# Side-chain replacements in a minibinder against a nucleoside diphosphate kinase regulator

A tryptophan projects from a strand of the nucleoside diphosphate kinase regulator of Massilia, the target in these trials. The starting design, a 93-residue minibinder, laid its second helix against that ring and paired its first strand with another strand of the target. The structures and binding effects described here may be plausible, but all were computed and none was measured.

Target sequence: MLPNITVSTLDLNRIDQLLDRLPFAQASTRDALSDELARAAVLEPWDMPPRVVTMNSKVRFRLEDAGGEWCRTLVYPKDVGQDDDTVSILSPVGSALLGLSEGDRVRWERAGGRSIGLEVVEVVYQPERAGQFHL

Starting binder sequence: SLLEGAIAYGSMEHKTDAGETLKVEVYFNEKLGIYVVVIEDEDGNEYIIVIKQEEISDTVEEYEKLVKEVVPELSDADLKRIGTVVLLNIPPN

This is the structural model for those sequences.
């Protein structure tokens, strides 16, 4: 039914803390991401598969429906804009990417009944694959 | 003041067809109930788009129009690229 995503214990703990502190106006964002994380397979950072999107991973992905190919680093809000093109875990595309593997596809709906499809093309950089378990 | 206490949702640097680099950032200000798109050119000029949370669009074309209003010299390709970034970074209601 729903796709399995995989997240590290470190990322899960940090995201949970972030979500606990979100203002009420962002409750729908909190609820959606919390529901996704409740379905996740949770592993230690050193056990993470090397082609899974994790926090601080640089990900190449393709948007369906002529949306093109993009390359973004998935970050916490505090790290937006520091070095590279970034997307926050709180954004729709950021939350959609977390825990997917290369080749995975996801689709989510926007207001007005339109949906956005996304395919993970490549995990260009993953901290866990590089042995950086504390990023 | 529009960005005071705001949460950052995403950023990009985009090189326009004219060769200029624009920095685009998207924020949410919960107290004011607005999303703020900040576009900064190489000269440090800032162009600001404010989107009320209750007026969020689900089409890239609406965001292209908003970007064109503040940076009218952009090509259609630049407008589509930047408008898509805005669309991807603003959660639906």
């Amino acid at each position: 039914m729903l796709p399995n995503i995989t997240v590290s214990t470190l990322d899960l703990n940090r995201i949970d803390q972030l979500l606990d502190r979100l203002p009420f106006a962002q409750a729908s964002t909190r609820d959606a991401l919390s529901d996704e994380l409740a379905r996740a397979a949770v592993l230690e950072p050193w056990d993470m598969p090397p082609r899974v999107v994790t926090m601080n991973s640089k990900v190449r992905f393709r948007l369906e429906d002529a949306g093109g190919e993009w390359c973004r680093t998935l970050v916490y809000p505090k790290d937006v804009g520091q070095d590279d093109d970034t997307v926050s875990i709180l954004s729709p595309v950021g939350s959609a990417l977390l825990g997917l593997s290369e080749g995975d596809r996801v689709r989510w709906e926007r207001a007005g009944g339109r949906s956005i499809g996304l395919e993970v093309v490549e995990v260009v950089y993953q901290p866990e694959r590089a042995g950086q378990f504390h990023l | 003041s529009l960005l005071e206490g705001a949460i950052a949702y995403g950023s990009m640097e985009h090189k326009t067809d004219a060769g200029e680099t624009l920095k685009v950032e998207v924020y949410f200000n919960e107290k004011l109930g607005i999303y703020v798109v900040v576009i900064e050119d190489e000269d440090g000029n800032e162009y600001i788009i404010v989107i009320k949370q209750e007026e969020i669009s689900d089409t890239v074309e609406e965001y292209e129009k908003l970007v064109k209003e503040v940076v009218p010299e952009l090509s259609d390709a630049d407008l589509k690229r930047i408008g898509t970034v805005v669309l991807l970074n603003i959660p639906p209601n």

Each trial replaced one or two binder residues in the best design so far and was judged against that design.

Trial 1. Two replacements were made in the binder's first strand, isoleucine 7 to leucine and glutamate 13 to aspartate. Ile7 had rested on target Pro77, and Glu13 had made a backbone hydrogen bond to target Asp85. Following these replacements, predicted binding was essentially unaltered, and the starting design was retained. Leu7 also reached target Leu90, while Asp13 kept the bond but brought its negative charge near Asp85. A small gain and a small penalty may have cancelled.

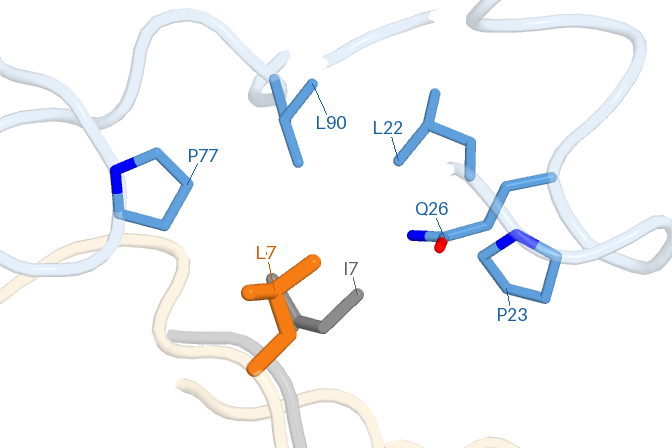
Isoleucine 7 to leucine, with the old side chain in gray, the new one in orange and target residues, including Pro77 and Leu90, in blue. Only one of the repeated predictions is pictured each time, with dashes for its possible hydrogen bonds; the text counts only contacts that most of the models share.

Trial 2. The replacement was isoleucine 90 to lysine, at a binder loop position whose backbone had hydrogen-bonded to target Arg110. With lysine there, the binder was predicted to grip the target worse, and the variant was dropped. It could not be placed reliably on the target, so its contacts were unknown. Repulsion between the new positive charge and Arg110 was one possible cause.

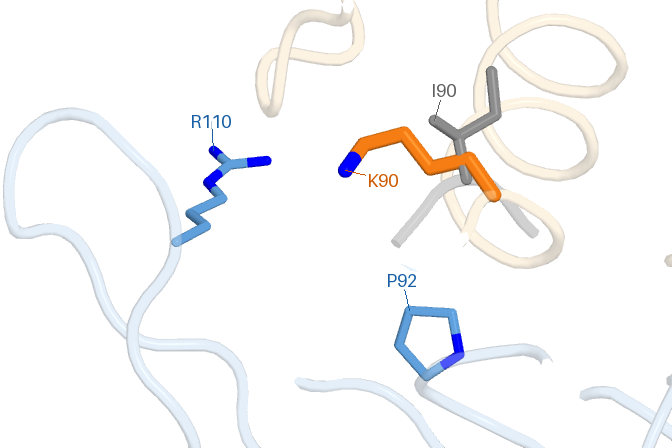
Isoleucine 90 to lysine, beside target Pro92 and Arg110.

Trial 3. Alanine 8 to isoleucine, in the first strand, was paired with aspartate 58 to valine, in a loop. Ala8 had touched target Val80, while Asp58 had lain against target Ala111 and hydrogen-bonded to the backbone of target Gly112. What the pair produced was weaker predicted binding, so neither was kept. No dependable bound structure emerged. Crowding at position 8 or the loss of a polar group at 58 could have been responsible.

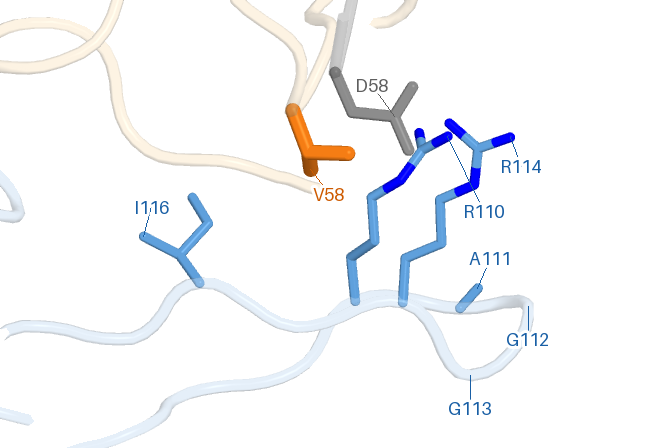
Aspartate 58 to valine, near the target stretch from Arg110 to Arg114.

Trial 4. This trial combined tyrosine 9 to leucine, in the first strand, with arginine 81 to lysine, in the second helix. On the target, Tyr9 had hydrogen-bonded to Gln26, paired backbones with Ser88 and touched Leu90 and Ser91. Arg81 had bonded to the target's Glu69 backbone and lain on its Trp70, near the like-charged Arg72. The double change was predicted to hurt binding and was set aside. The binding arrangement was too uncertain to interpret, although leucine necessarily lacked tyrosine's hydrogen-bonding hydroxyl.

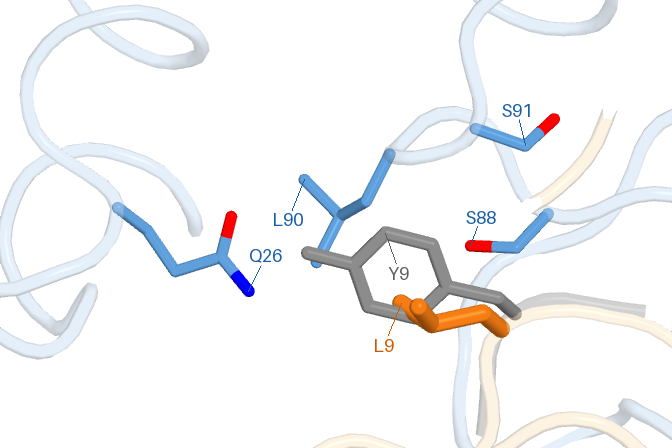
Tyrosine 9 to leucine, among target Gln26, Ser88, Leu90 and Ser91.

Trial 5. Consider glutamate 13 to serine together with valine 85 to phenylalanine. The Glu13 backbone had bonded to target Asp85, and Val85, in the second helix, had touched target Trp70. Relative to the best design so far, predicted affinity was raised greatly, and both replacements were carried forward. Ser13 and Phe85 kept those partners. Binder Lys80 gained a hydrogen bond to the backbone of target Ala66, binder Leu88 reached target Trp108, and binder Leu87 traded a bond with target Arg110 for contact with target Ile116. The aromatic ring probably covered Trp70 better, and serine may have eased repulsion from an acidic patch, but their contributions were not separated.

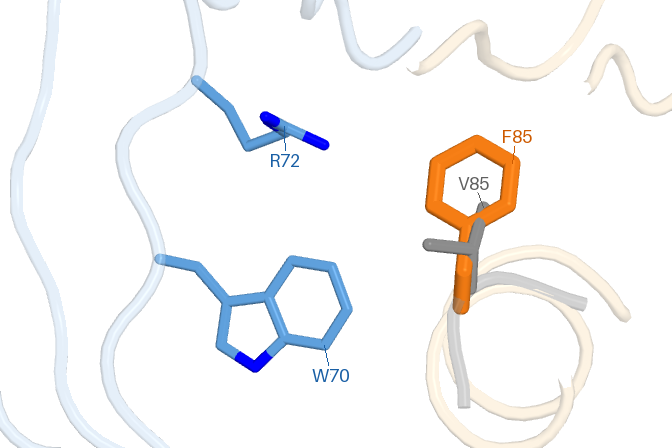
Valine 85 to phenylalanine, next to target Trp70 and Arg72.

Trial 6. Threonine 84 to serine and phenylalanine 85 to glutamate altered two helix neighbors that had both rested on target Trp70. Following these replacements, predicted binding was sharply reduced, and neither was adopted. Ser84 still touched the tryptophan, but Glu85 formed a salt bridge with target Arg72 instead, and binder Leu88 lost its backbone bond with target Val93. The new charge pair apparently could not make up for the nonpolar surface removed.

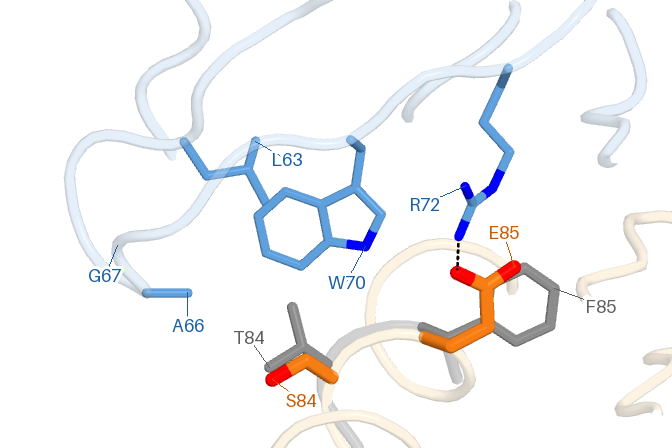
Phenylalanine 85 to glutamate and threonine 84 to serine, with target Leu63, Trp70 and Arg72.

Trial 7. The replacement was isoleucine 90 to valine, at the loop position bonded through its backbone to target Arg110. With valine, the binder was expected to grip the target about the same, so isoleucine stayed. The bond to Arg110 persisted. Both side chains branch close to the backbone, so valine may have supported the same loop shape despite having one carbon fewer.

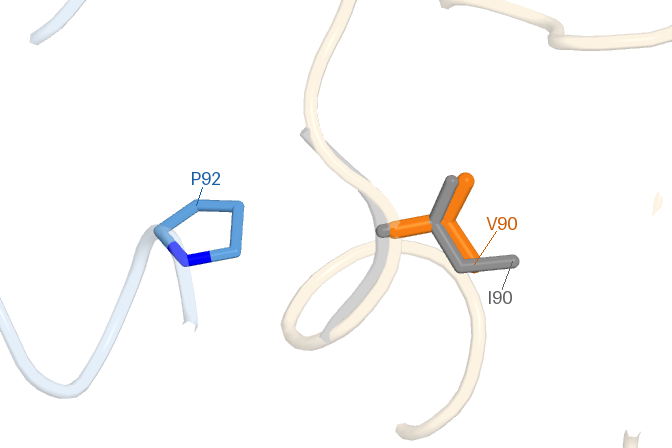
Isoleucine 90 to valine, beside target Pro92.

Trial 8. Alanine 8 to glutamate came with isoleucine 90 to methionine. Ala8 had sat against target Val80, and the Ile90 backbone had bonded to target Arg110. What these replacements produced was much weaker computed binding, and they were discarded. Both local contacts survived, but binder Ile7 left target Pro77 and binder Ser57 lost its bond to Arg110. A charge beside nonpolar Val80, or a more flexible residue in the loop, may have unsettled nearby contacts.

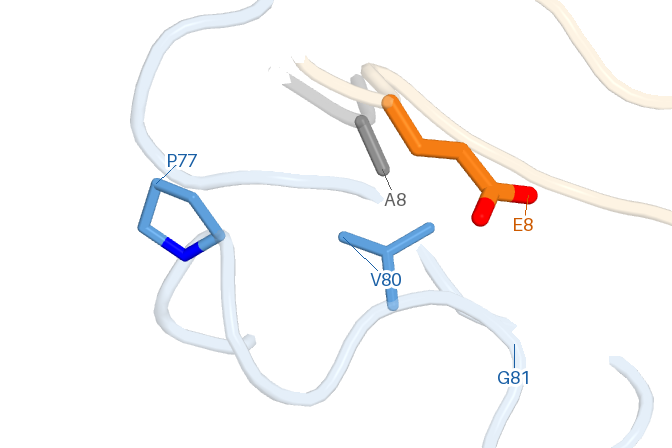
Alanine 8 to glutamate, near target Pro77, Val80 and Gly81.

Trial 9. Glutamate 25 to aspartate shortened a side chain in the binder's second strand that had only grazed target Gly81. The change was neutral for predicted binding and was not taken up. Asp25 had no consistent partner on the target, which suggested that this position lay too near the edge of the interface for a modest shortening to matter.

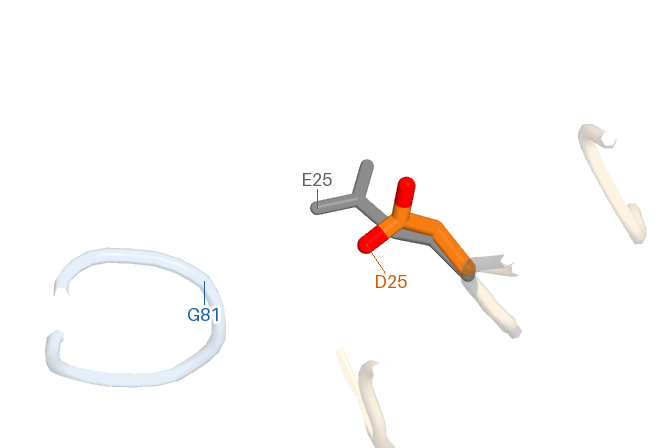
Glutamate 25 to aspartate, with target Gly81.

Trial 10. Consider glutamate 30 to tryptophan, in a loop, with leucine 88 to alanine, in the second helix. Glu30 had touched target Pro23. Leu88 had nestled among target Leu63, Val93 and Trp108, sharing a backbone hydrogen bond with Val93. Relative to the best design so far, modelled affinity was lowered greatly, and the pair was rejected. Trp30 still met Pro23, whereas Ala88 retained only Val93. An emptied hydrophobic pocket was the likeliest explanation, although the bulky Trp30 could also have contributed.

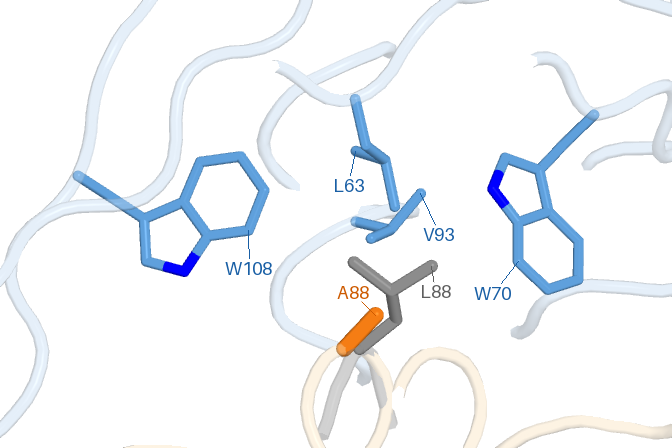
Leucine 88 to alanine, among target Leu63, Trp70, Val93 and Trp108.

Trial 11. Lysine 80 to tryptophan and threonine 84 to valine both lay in the second helix. Lys80 had hydrogen-bonded to the backbone of target Ala66, and Thr84 had leaned on target Trp70. Following these replacements, predicted binding was greatly reduced, and both were abandoned. Val84 stayed on Trp70, but Trp80 merely brushed Ala66, and binder Asp58 lost its bond to target Ala111. The missing bonds may have mattered, as may the removal of threonine's hydroxyl.

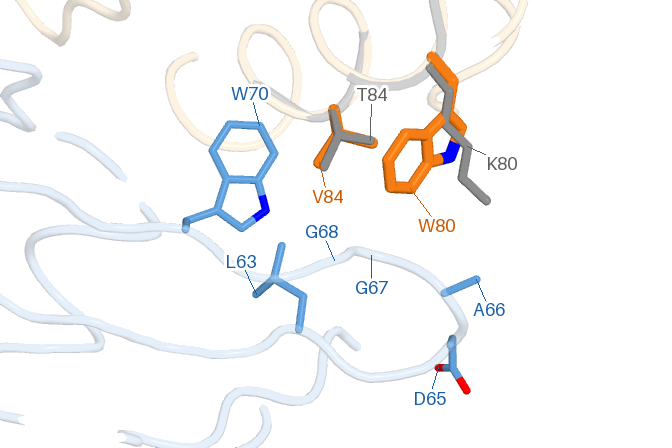
Threonine 84 to valine and lysine 80 to tryptophan, near target Leu63, Ala66 and Trp70.

Trial 12. Lysine 80 to serine was combined with isoleucine 90 to tyrosine. The old residues had hydrogen-bonded to target Ala66 and Arg110, respectively. With this pair, the binder was predicted to grip the target worse, and the best design so far stood. Both bonds vanished, Tyr90 only skimmed target Pro92, and binder Leu88 lost its backbone bond with target Val93. Serine was probably too short to reach Ala66, and tyrosine may have displaced the loop.

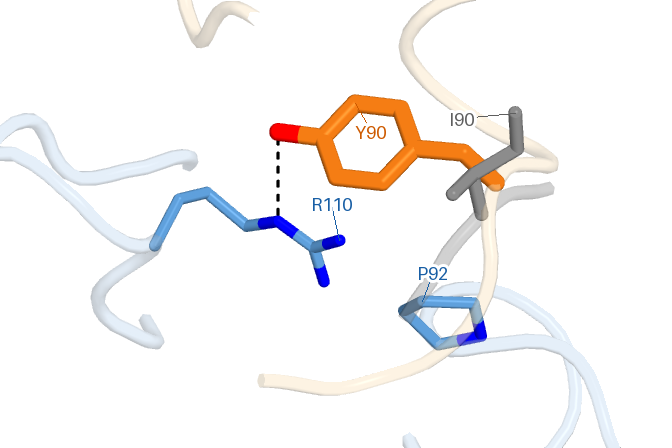
Isoleucine 90 to tyrosine, beside target Pro92 and Arg110.

Trial 13. The replacements were tyrosine 9 to valine and lysine 80 to glutamine. Tyr9 had engaged target Gln26, Ser88, Leu90 and Ser91, and Lys80 had bonded to target Ala66. What they produced was far weaker predicted binding, so neither went forward. Gln80 preserved the Ala66 bond, while Val9 kept Ser88 and Ser91 but lost Gln26 and Leu90. This pointed to the missing tyrosine side chain, without excluding a role for lysine's charge.

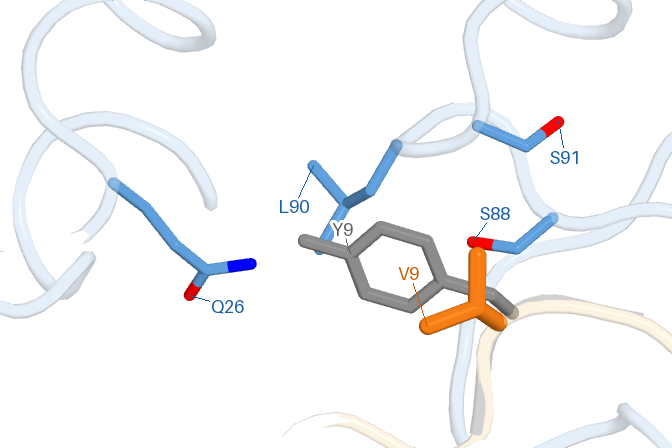
Tyrosine 9 to valine, with target Gln26, Ser88, Leu90 and Ser91.

Trial 14. Tyrosine 9 to asparagine accompanied aspartate 58 to glutamine. Tyr9 had held the same four target partners, while Asp58 had touched target Arg110 and Ala111 and bonded to the latter's backbone. The combined change hurt predicted binding severely and was not kept. Asn9 retained only its backbone pairing with target Ser88, and Gln58 only its contact with Ala111. Strand pairing alone seemed a poor substitute for the tyrosine ring, though the loop's losses could have shared the blame.

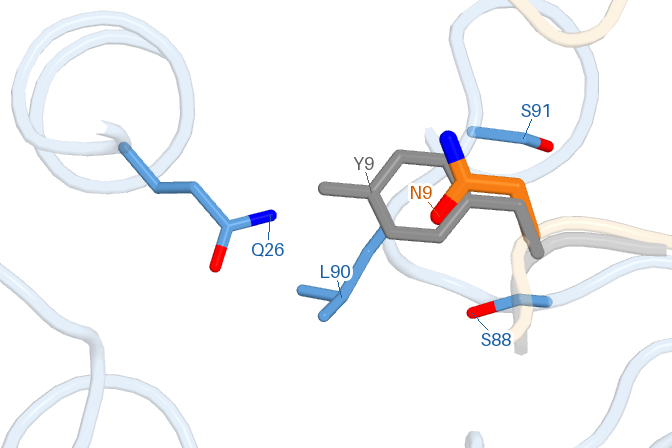
Tyrosine 9 to asparagine, near target Gln26, Ser88, Leu90 and Ser91.

Trial 15. Consider asparagine 89 to isoleucine, at the end of the second helix, where Asn89 had touched target Ser91. Relative to the best design so far, predicted affinity was raised greatly, and the replacement was carried forward. Ile89 kept Ser91 and added target Val87, while binder Ser11 and Met12 gained hydrogen bonds to the backbones of target Thr86 and Asp84. Here the gain belonged to a single replacement. A nonpolar side chain probably suited Val87 better than an amide, which is costly to strip of water, and may have helped seat the first strand.

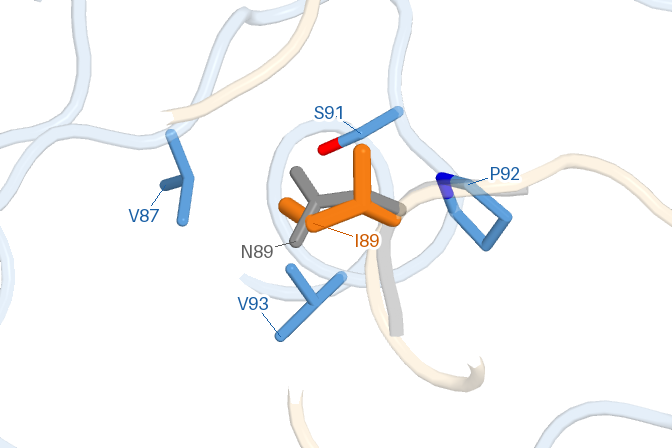
Asparagine 89 to isoleucine, among target Val87, Ser91, Pro92 and Val93.

Trial 16. Serine 13 to glutamate, in the first strand, was paired with proline 91 to serine, in a loop. Ser13 had touched target Asp84 and bonded through its backbone to target Asp85, while binder Pro91 had rested on target Pro92. Following these replacements, predicted binding was reduced, and neither was retained. Those contacts remained, but Glu13 placed a negative charge beside Asp84. Repulsion there, a looser loop without proline, or both could have explained the decline.

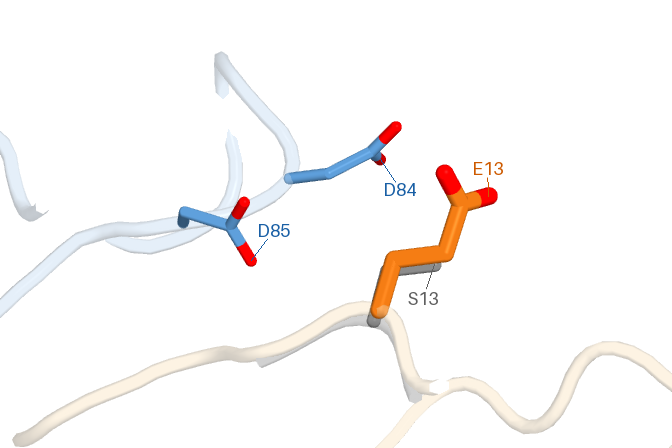
Serine 13 to glutamate, beside target Asp84 and Asp85.

The best design overall came from trial 15 and was predicted to bind far better than the start, with a confidently modelled interface. It carried glutamate 13 to serine, valine 85 to phenylalanine and asparagine 89 to isoleucine.

Final binder sequence: SLLEGAIAYGSMSHKTDAGETLKVEVYFNEKLGIYVVVIEDEDGNEYIIVIKQEEISDTVEEYEKLVKEVVPELSDADLKRIGTFVLLIIPPN

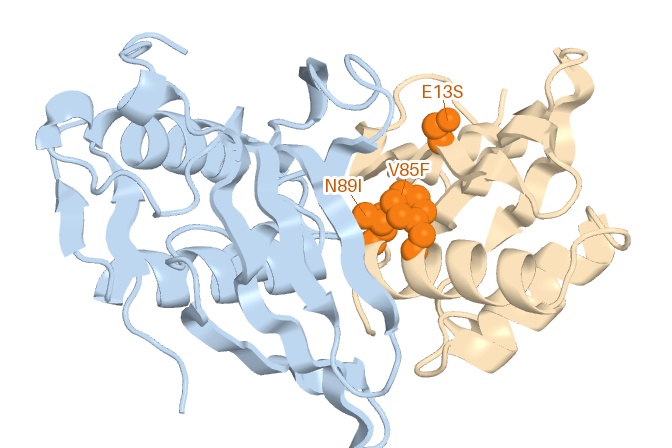
The whole final complex, with the target in pale blue, the binder in pale orange and the side chains that differ from the start as orange spheres.

Against this target, the predictions favored a binder helix bearing substantial nonpolar side chains: phenylalanine at 85 against target Trp70, leucine at 88 among target Leu63, Val93 and Trp108, and isoleucine at 89 against target Val87. Beside them, the best design kept Thr84 on the tryptophan and a long polar Lys80 reaching the target backbone. Along the paired binder strand, the predictions favored a small alanine at 8, tyrosine at 9 for both packing and hydrogen bonding, and an uncharged serine at 13 beside the target's two aspartates. In the binder loops, they favored keeping Asp58 and Pro91, with isoleucine or valine at 90.

The predictions argued against shrinking binder Tyr9 or Leu88, putting an acid at 8, 13 or 85, or putting lysine at 90 near target Arg110. Because most replacements were tried in pairs, the preferences at 89 and 90 rested on the most direct evidence.